The target is the lipoprotein-releasing system ATP-binding protein LolD from Xanthomonas oryzae pv. oryzae.

Target sequence: MNEIREAVVQTPEQATAVIRAEALAKTYAEGKMRTPVFDGLDLSVATGETVAIVGASGAGKSTLLHLLGGLDIPTAGEVYVAGERMSALSDAQRGKLRNQSLGFVYQFHHLLPEFTALENVMMPVLLSGKNVAVAKGQALQLLESVGLGHRIDHKPSELSGGERQRCAVARALVNKPGCVLGDEPTGNLDDKTAGTVFELMLELNRAQRTSLVLVTHDRGLARRLDRVLELHQGKLRELAPSAV

Starting minibinder sequence: MTKEEFVDMLIGYVEFRLGIEFTDEEKELAAEVMADFDPEPPDEESAEKGFVIVKNFIKEYRANQ

Co-folded model of the target and the binder:
């Protein structure tokens, strides 16, 4: 008997979900030791929907996000991105799908230190096969949108923490993905800067009608999203707004 | 993205960074320098590594002409 509504994710028509996880399981094995993380999770994220995943430290939130993004392989079950079953794709095909359909924002930005802000934001467009002129134009547009139009030639070492995260948000959105996956995207920032970056991220995702899956320990941020799911003991369950 | 497309992308990116244009010979030589590079699969990190290789190649090549 669940006293909080379980995250019984309805299985939508495959064409309408930007991300769908079906009976998703992950168990780590190291020698004889097996460490189960998930036990048959279901999740569906509709176009334009914002979803928070909360839970205790060590509950597997980052692992779940990486599985949803095709960065890790589930032990069982399936992940569909833009209607395509990730397990049916080659490594090259998965990389192409991630590049076209997903944007990622990490706690520690992961900007490429040899590249300027402009060049970091251009890279996803270049990897999609577009030429430099197209990539530059699209990257400039996003950098202006995140308030970095005057920082385009700076390398990550020359940017503040907040500016690095704004650059990472621009990079995540430049290919106009169907969904952005955020792993504690403001968790390394002071409260004021974190609030500013988070508001910007939400504004831009909503303006592009881009879905957002946010892993966070911050219940205040989670309340800002359409749905809040709690990862607990290998299961997802949807929290009513009053329980967040 | 094929290996060939990946190398072409890197060449264009180095041209952008340096404000230069590779000759056809320079493009062929860059491809040879990248022959043993495996981008598996092409991503931002492998692109950064490949960019450095192609950039260093063209600077050294032109310095020796």
């Amino acid at each position: 008997m669940n006293e909080i509504r379980e995250a019984v994710v309805q299985t939508p028509e495959q064409a309408t979900a930007v991300i769908r996880a079906e009976a998703l399981a992950k168990t780590y094995a190291e020698g004889k030791m097996r460490t189960p993380v998930f036990d048959g999770l279901d999740l569906s994220v509709a176009t334009g929907e914002t979803v928070a995943i909360v839970g205790a430290s060590g509950a597997g939130k980052s692992t779940l996000l990486h599985l949803l993004g095709g960065l890790d392989i589930p032990t069982a079950g399936e992940v569909y991105v833009a209607g395509e079953r990730m397990s049916a794709l080659s490594d090259a095909q998965r990389g192409k799908l991630r590049n076209q359909s997903l944007g990622f924002v990490y706690q520690f930005h992961h900007l490429l230190p040899e590249f300027t802000a402009l060049e970091n934001v251009m890279m996803p467009v270049l990897l999609s096969g577009k030429n430099v002129a197209v990539a530059k134009g699209q990257a400039l547009q996003l950098l202006e949108s995140v308030g970095l139009g005057h920082r385009i030639d700076h390398k990550p070492s020359e940017l503040s923490g907040g500016e690095r995260q704004r650059c990472a948000v621009a990079r995540a959105l430049v290919n106009k993905p169907g969904c952005v996956l955020g792993d504690e995207p403001t968790g390394n920032l002071d409260d004021k800067t974190a609030g500013t970056v988070f508001e910007l991220m939400l504004e831009l995702n909503r303006a592009q009608r881009t879905s957002l899956v946010l892993v966070t320990h911050d219940r205040g941020l989670a309340r800002r999203l359409d749905r809040v799911l709690e990862l607990h003991q290998g299961k997802l369950r949807e929290l009513a707004p009053s329980a967040v | 993205m094929t290996k060939e497309e990946f190398v072409d992308m890197l060449i264009g990116y180095v041209e952008f960074r340096l404000g230069i244009e590779f000759t056809d010979e320079e493009k062929e030589l860059a491809a040879e320098v990248m022959a043993d590079f495996d981008p598996e699969p092409p991503d931002e990190e492998s692109a950064e590594k490949g960019f450095v290789i192609v950039k260093n190649f063209i600077k050294e090549y032109r310095a020796n002409q």

All structures and effects on binding described here are computed predictions, not measurements.

## Variant 1: F6Y, Y13S, E48V

Together, F6Y and Y13S in binder helix 1 and E48V in helix 3 are predicted to strengthen binding. Y13 lies against target F115, E119, M122, M123 and L126 and hydrogen-bonds to the E119 backbone, whereas serine only grazes target L126 and V132. V48 stays against target L112, E114 and F115 but loses a hydrogen bond to the E114 backbone, and position 6 still just brushes target L127.

Elsewhere, binder P41 gains contact with target D91 and A92, and binder E44 forms a salt bridge with target R171. A small shift of the binder may thus offset the losses, although no single mutation can be credited. This variant becomes the working design.

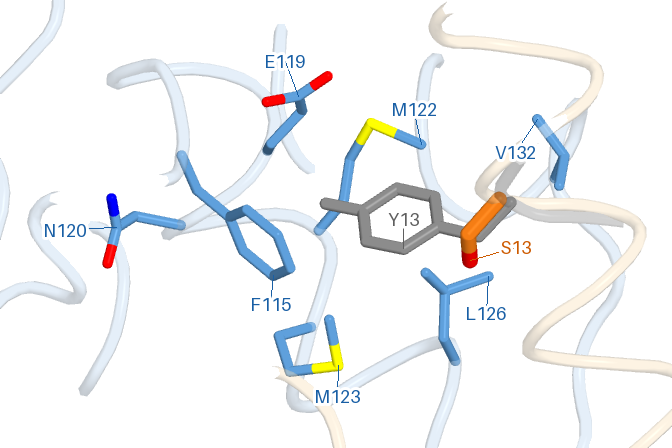
Y13S, with the old side chain in gray, the new one in orange and target residues including F115, E119, L126 and V132 in blue. Here and below, any dashes link polar atoms that lie close in one sampled model; the text counts only contacts that most of the models share.

## Variant 2: F16D, E44M, A47I

Predicted binding is greatly reduced by F16D in helix 1 with E44M and A47I in helix 3. In the working design, F16 contacts target L118, M122, V132 and K136, E44 pairs with target R171, and A47 meets target M123. Placing a charge on the largely nonpolar patch under F16 may be costly, but the variant has no reliable bound model to confirm this.

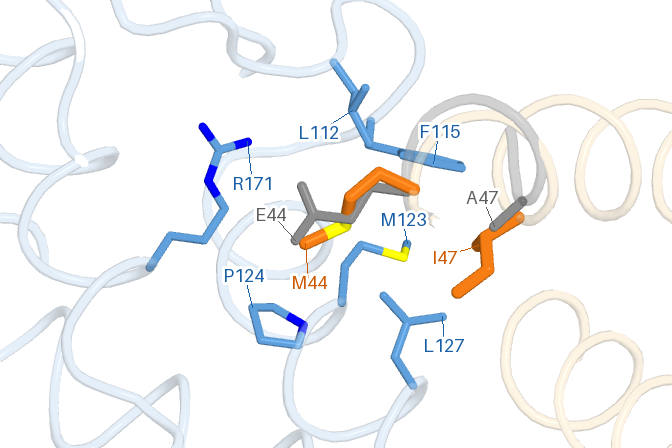
E44M and A47I near target M123, L127 and R171.

## Variant 3: E45W

E45W, in helix 3, is predicted to weaken binding severely. Glutamate scarcely reaches target L112, while tryptophan rests on both L112 and P113. However, binder P41 loses target D91 and A92, and binder E44 loses target M123. The bulky ring appears to make its own contacts at the expense of the surrounding fit.

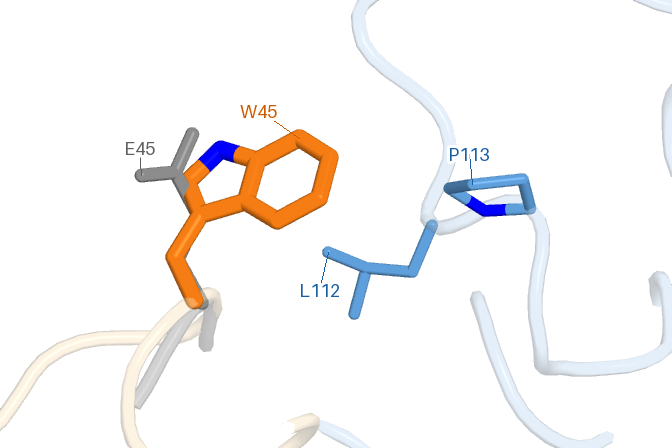
E45W beside target L112 and P113.

## Variant 4: M9A, R17M, E44M

With M9A and R17M in helix 1 and E44M in helix 3, the modelled interface deteriorates sharply. Alanine shortens the side chain that meets target L126. The methionines cannot form the salt bridges from binder R17 to target E119 and from binder E44 to target R171. Any of these losses could matter, and the new placement is too uncertain to distinguish them.

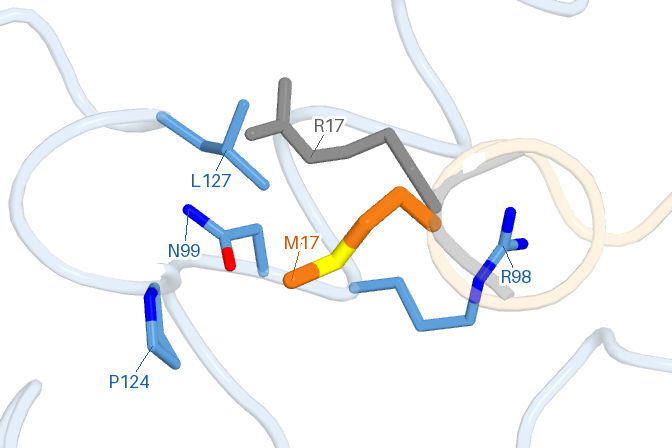
R17M, with the old binder overlaid on the new pose, near target R98, N99, P124 and L127.

## Variant 5: M1V, D43F, E44L

The loop mutations M1V and D43F, combined with E44L in helix 3, are predicted to impair binding greatly. All three original residues adjoin target L127, though D43 only marginally. Valine may lack the reach of M1, phenylalanine adds bulk to a loop, and leucine removes the charge that pairs with target R171. Without a dependable complex, the cause remains open.

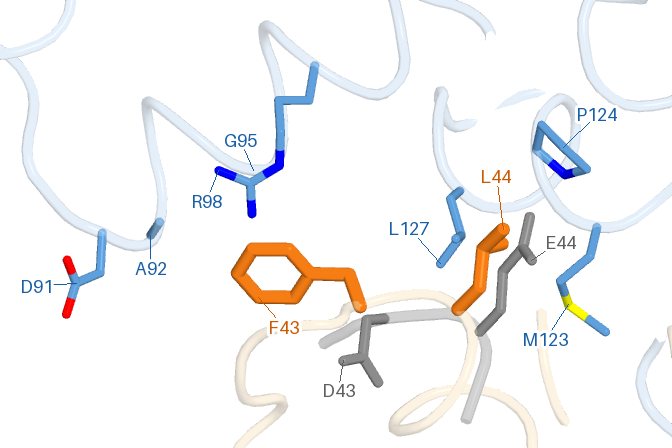
E44L and D43F with target D91, R98, M123 and L127.

## Variant 6: Y6F, G12M, A47L

Combining Y6F and G12M in helix 1 with A47L in helix 3 leaves predicted binding much reduced. Binder Y6 and G12 only skim target L127 and V132, respectively, while A47 sits against target M123. Larger side chains at 12 and 47 may crowd the interface, but their contacts cannot be assigned with confidence.

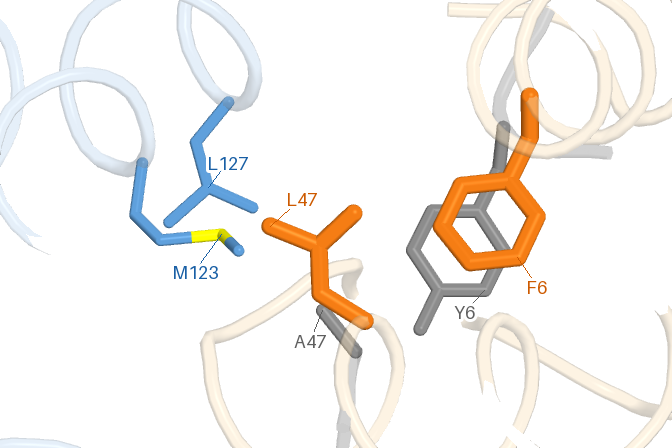
A47L and Y6F beside target M123 and L127.

## Variant 7: Y6V, A47I, F51V

Y6V in helix 1, with A47I and F51V in helix 3, is predicted to weaken binding markedly. The mutations remove the F51 ring that meets target F115, enlarge the residue facing target M123 and shrink the one near target L127. All introduce β-branched side chains, which tend to suit helices poorly. No clear binding mode emerges, so poorer packing and less stable helices are both plausible.

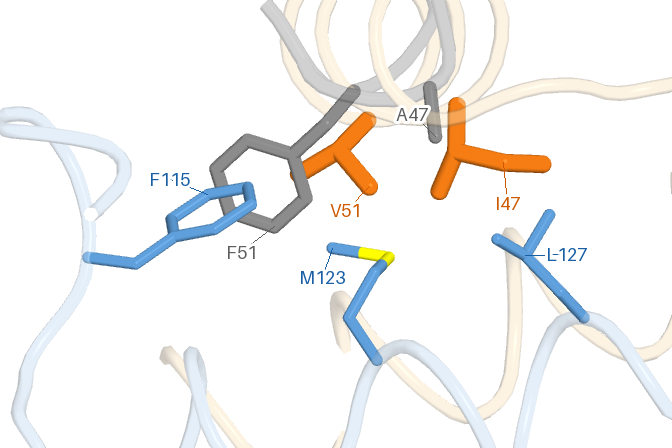
A47I and F51V with target F115, M123 and L127.

## Variant 8: F16D

On its own, F16D in helix 1 is predicted to impair binding. Aspartate retains contact with target V132 and K136 and forms a salt bridge with the lysine, but no longer reaches target L118 or M122. Binder M9 gains target M123, while binder E44 gains target P124 and loses its salt bridge to R171. The new charge pair seems a poor substitute for an aromatic ring covering nonpolar surface, and F16 is retained.

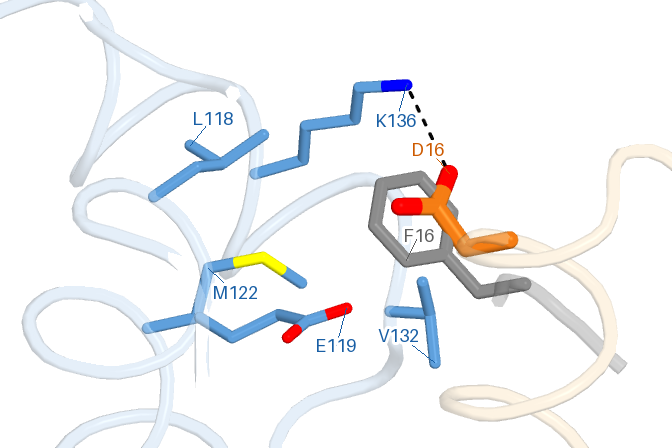
F16D among target L118, M122, V132 and K136.

## Variant 9: R17I, D43L, E45Q

Introducing R17I in helix 1, D43L in a loop and E45Q in helix 3 makes the modelled interface deteriorate severely. D43 and E45 make only glancing contacts in the working design, whereas R17 hydrogen-bonds to the target E114 backbone and pairs with target E119. An isoleucine side chain can do neither, making R17I a likely contributor, although the variant cannot be placed reliably.

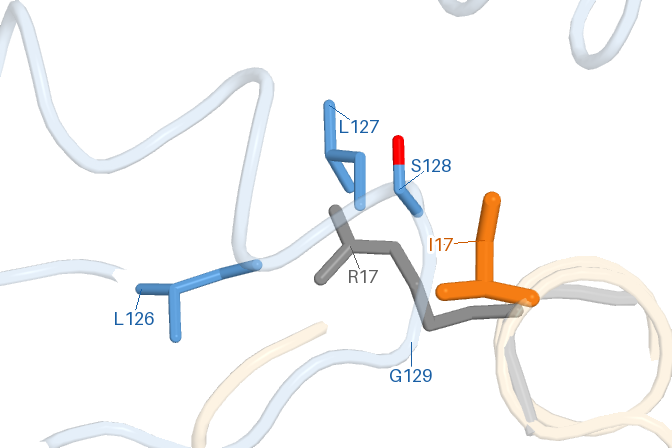
R17I, with the old binder superimposed on the new pose, near target L126, L127, S128 and G129.

## Variant 10: R17H, E44M, F51Y

R17H in helix 1, together with E44M and F51Y in helix 3, is predicted to weaken binding greatly. Histidine is shorter than arginine and mostly neutral, so it is probably a poorer partner for target E119. Methionine gives up the salt bridge to target R171, and tyrosine adds a hydroxyl to the ring that meets target F115. The resulting model is too uncertain to separate these effects.

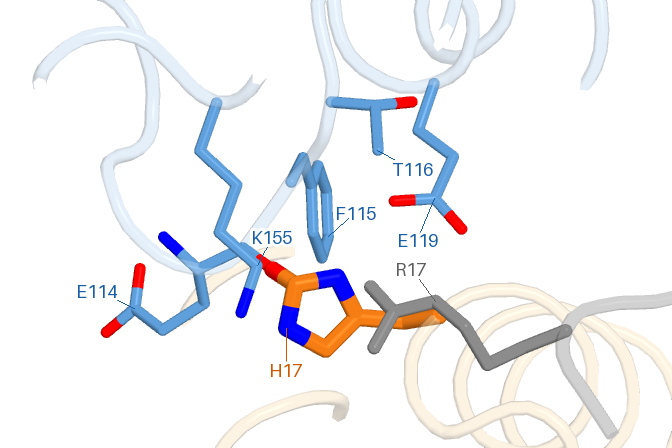
R17H with target E114, E119 and K155.

## Variant 11: E44L

Predicted binding is slightly improved by E44L alone, in helix 3. Leucine forfeits the salt bridge but still lies against target R171, keeps target M123 and L127, and adds L112 and P124. Binder P41 exchanges target A92 for G95.

A better match to this mostly hydrophobic patch may just outweigh the lost charge pair. The result also suggests that the decline in variant 5 involves M1V, D43F or their combination with leucine. E44L enters the working design.

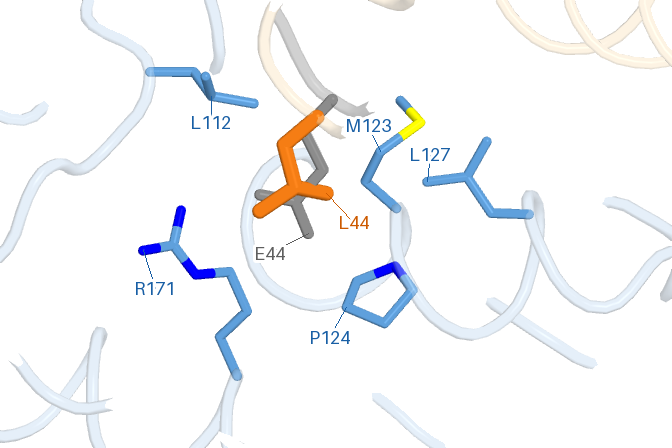
E44L among target L112, M123, P124, L127 and R171.

## Variant 12: P41K, D43F, L44F

The loop mutations P41K and D43F, with L44F in helix 3, are predicted to impair binding severely. P41 rests against target D91 and G95, and replacing its rigid ring may loosen the loop. Phenylalanine may be too large for the site that L44 fills around target M123 and P124. Neither explanation can be checked, because the bound arrangement is unresolved.

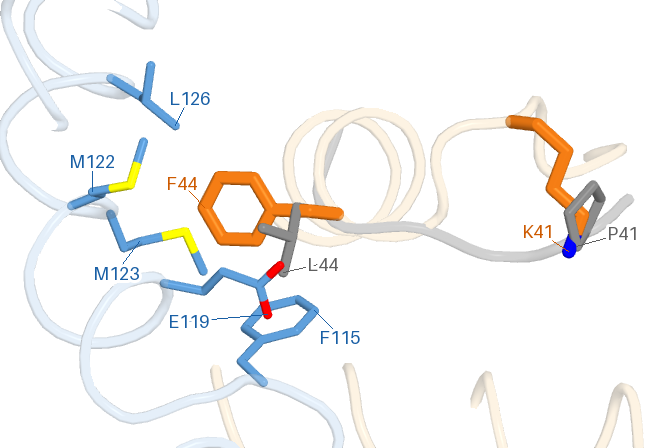
L44F and P41K, with the old binder overlaid on the new pose, near target F115, M122, M123 and L126.

## Variant 13: M1F, P41R, F51Y

With the loop mutations M1F and P41R and the helix 3 mutation F51Y, predicted binding is sharply reduced. Each alters an existing contact: M1 with target L127, P41 with target D91 and G95, and F51 with target F115. Arginine could in principle pair with D91, but no trustworthy complex supports this or shows which change is responsible.

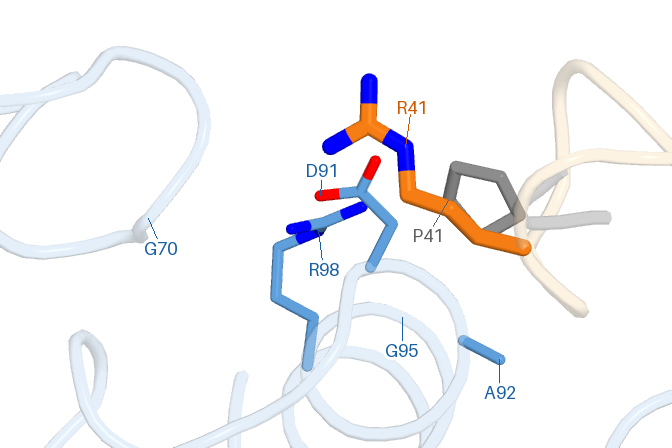
P41R near target D91, A92, G95 and R98.

## Variant 14: Y6F, V48E, K59E

Y6F in helix 1, with V48E and K59E in helix 3, is predicted to strengthen binding greatly. The first two restore starting residues. E48 keeps valine's contacts with target L112, E114 and F115, adds P113 and recovers the hydrogen bond to the E114 backbone, which a valine side chain cannot make. Binder P41 regains target A92, and binder V52 now meets target E114.

Position 6 remains at the fringe of target L127, and position 59 has no persistent target contact before or after. E48 offers the most direct explanation, but its effect is not isolated. All three mutations are kept.

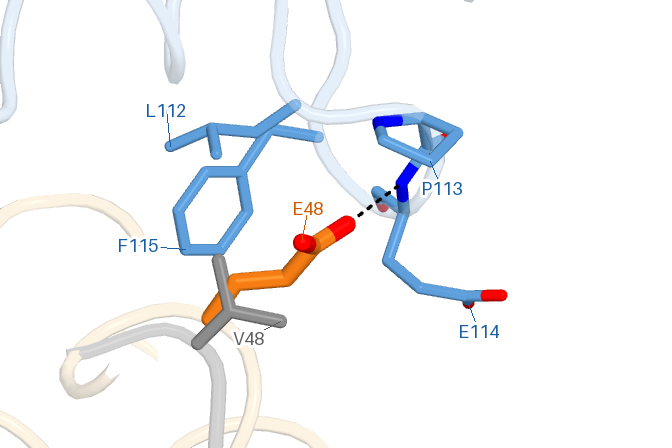
V48E beside target L112, P113, E114 and F115.

## Final design and target preferences

Variant 14 is the best design overall. It differs from the start by Y13S, E44L and K59E, its predicted binding is much improved, and its interface is modelled with confidence.

Final sequence: MTKEEFVDMLIGSVEFRLGIEFTDEEKELAAEVMADFDPEPPDLESAEKGFVIVKNFIEEYRANQ

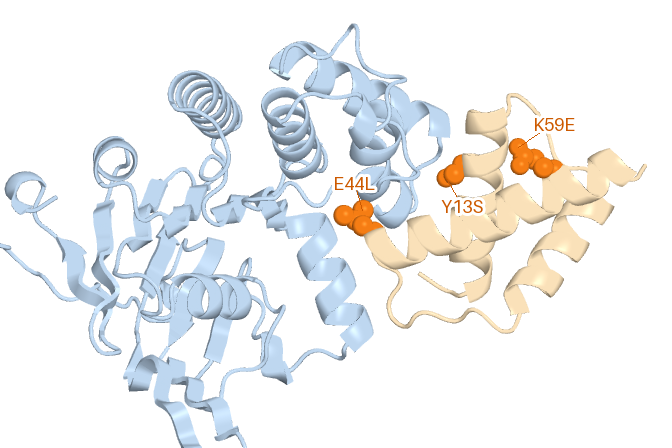
The final complex, with the target in pale blue, the binder in pale orange and side chains that differ from the start as orange spheres.

The predictions favor a binder that covers LolD's nonpolar helical surface with well-fitted hydrophobic side chains. An aromatic F16 suits target L118, M122 and V132 better than aspartate does, and L44 is slightly preferred to glutamate against target M123, P124 and L127. Single mutations support both choices. Binder M1, M9 and a small A47 complete the packing around target M123, L126 and L127, while F51 meets target F115 and P41 meets target D91 and A92.

Polar groups are favored at the adjoining target loop, where binder R17 and E48 hydrogen-bond to the E114 backbone and R17 also pairs with nearby target E119. Outside positions 16, 44 and 45, these preferences rest on modelled contacts and combined mutations, and are less certain.

The predictions argue against aspartate at 16 and tryptophan at 45, even though each makes a new interaction. More tentatively, they disfavor enlarging A47, placing large hydrophobic residues at 43, and replacing M1, R17, P41 or F51.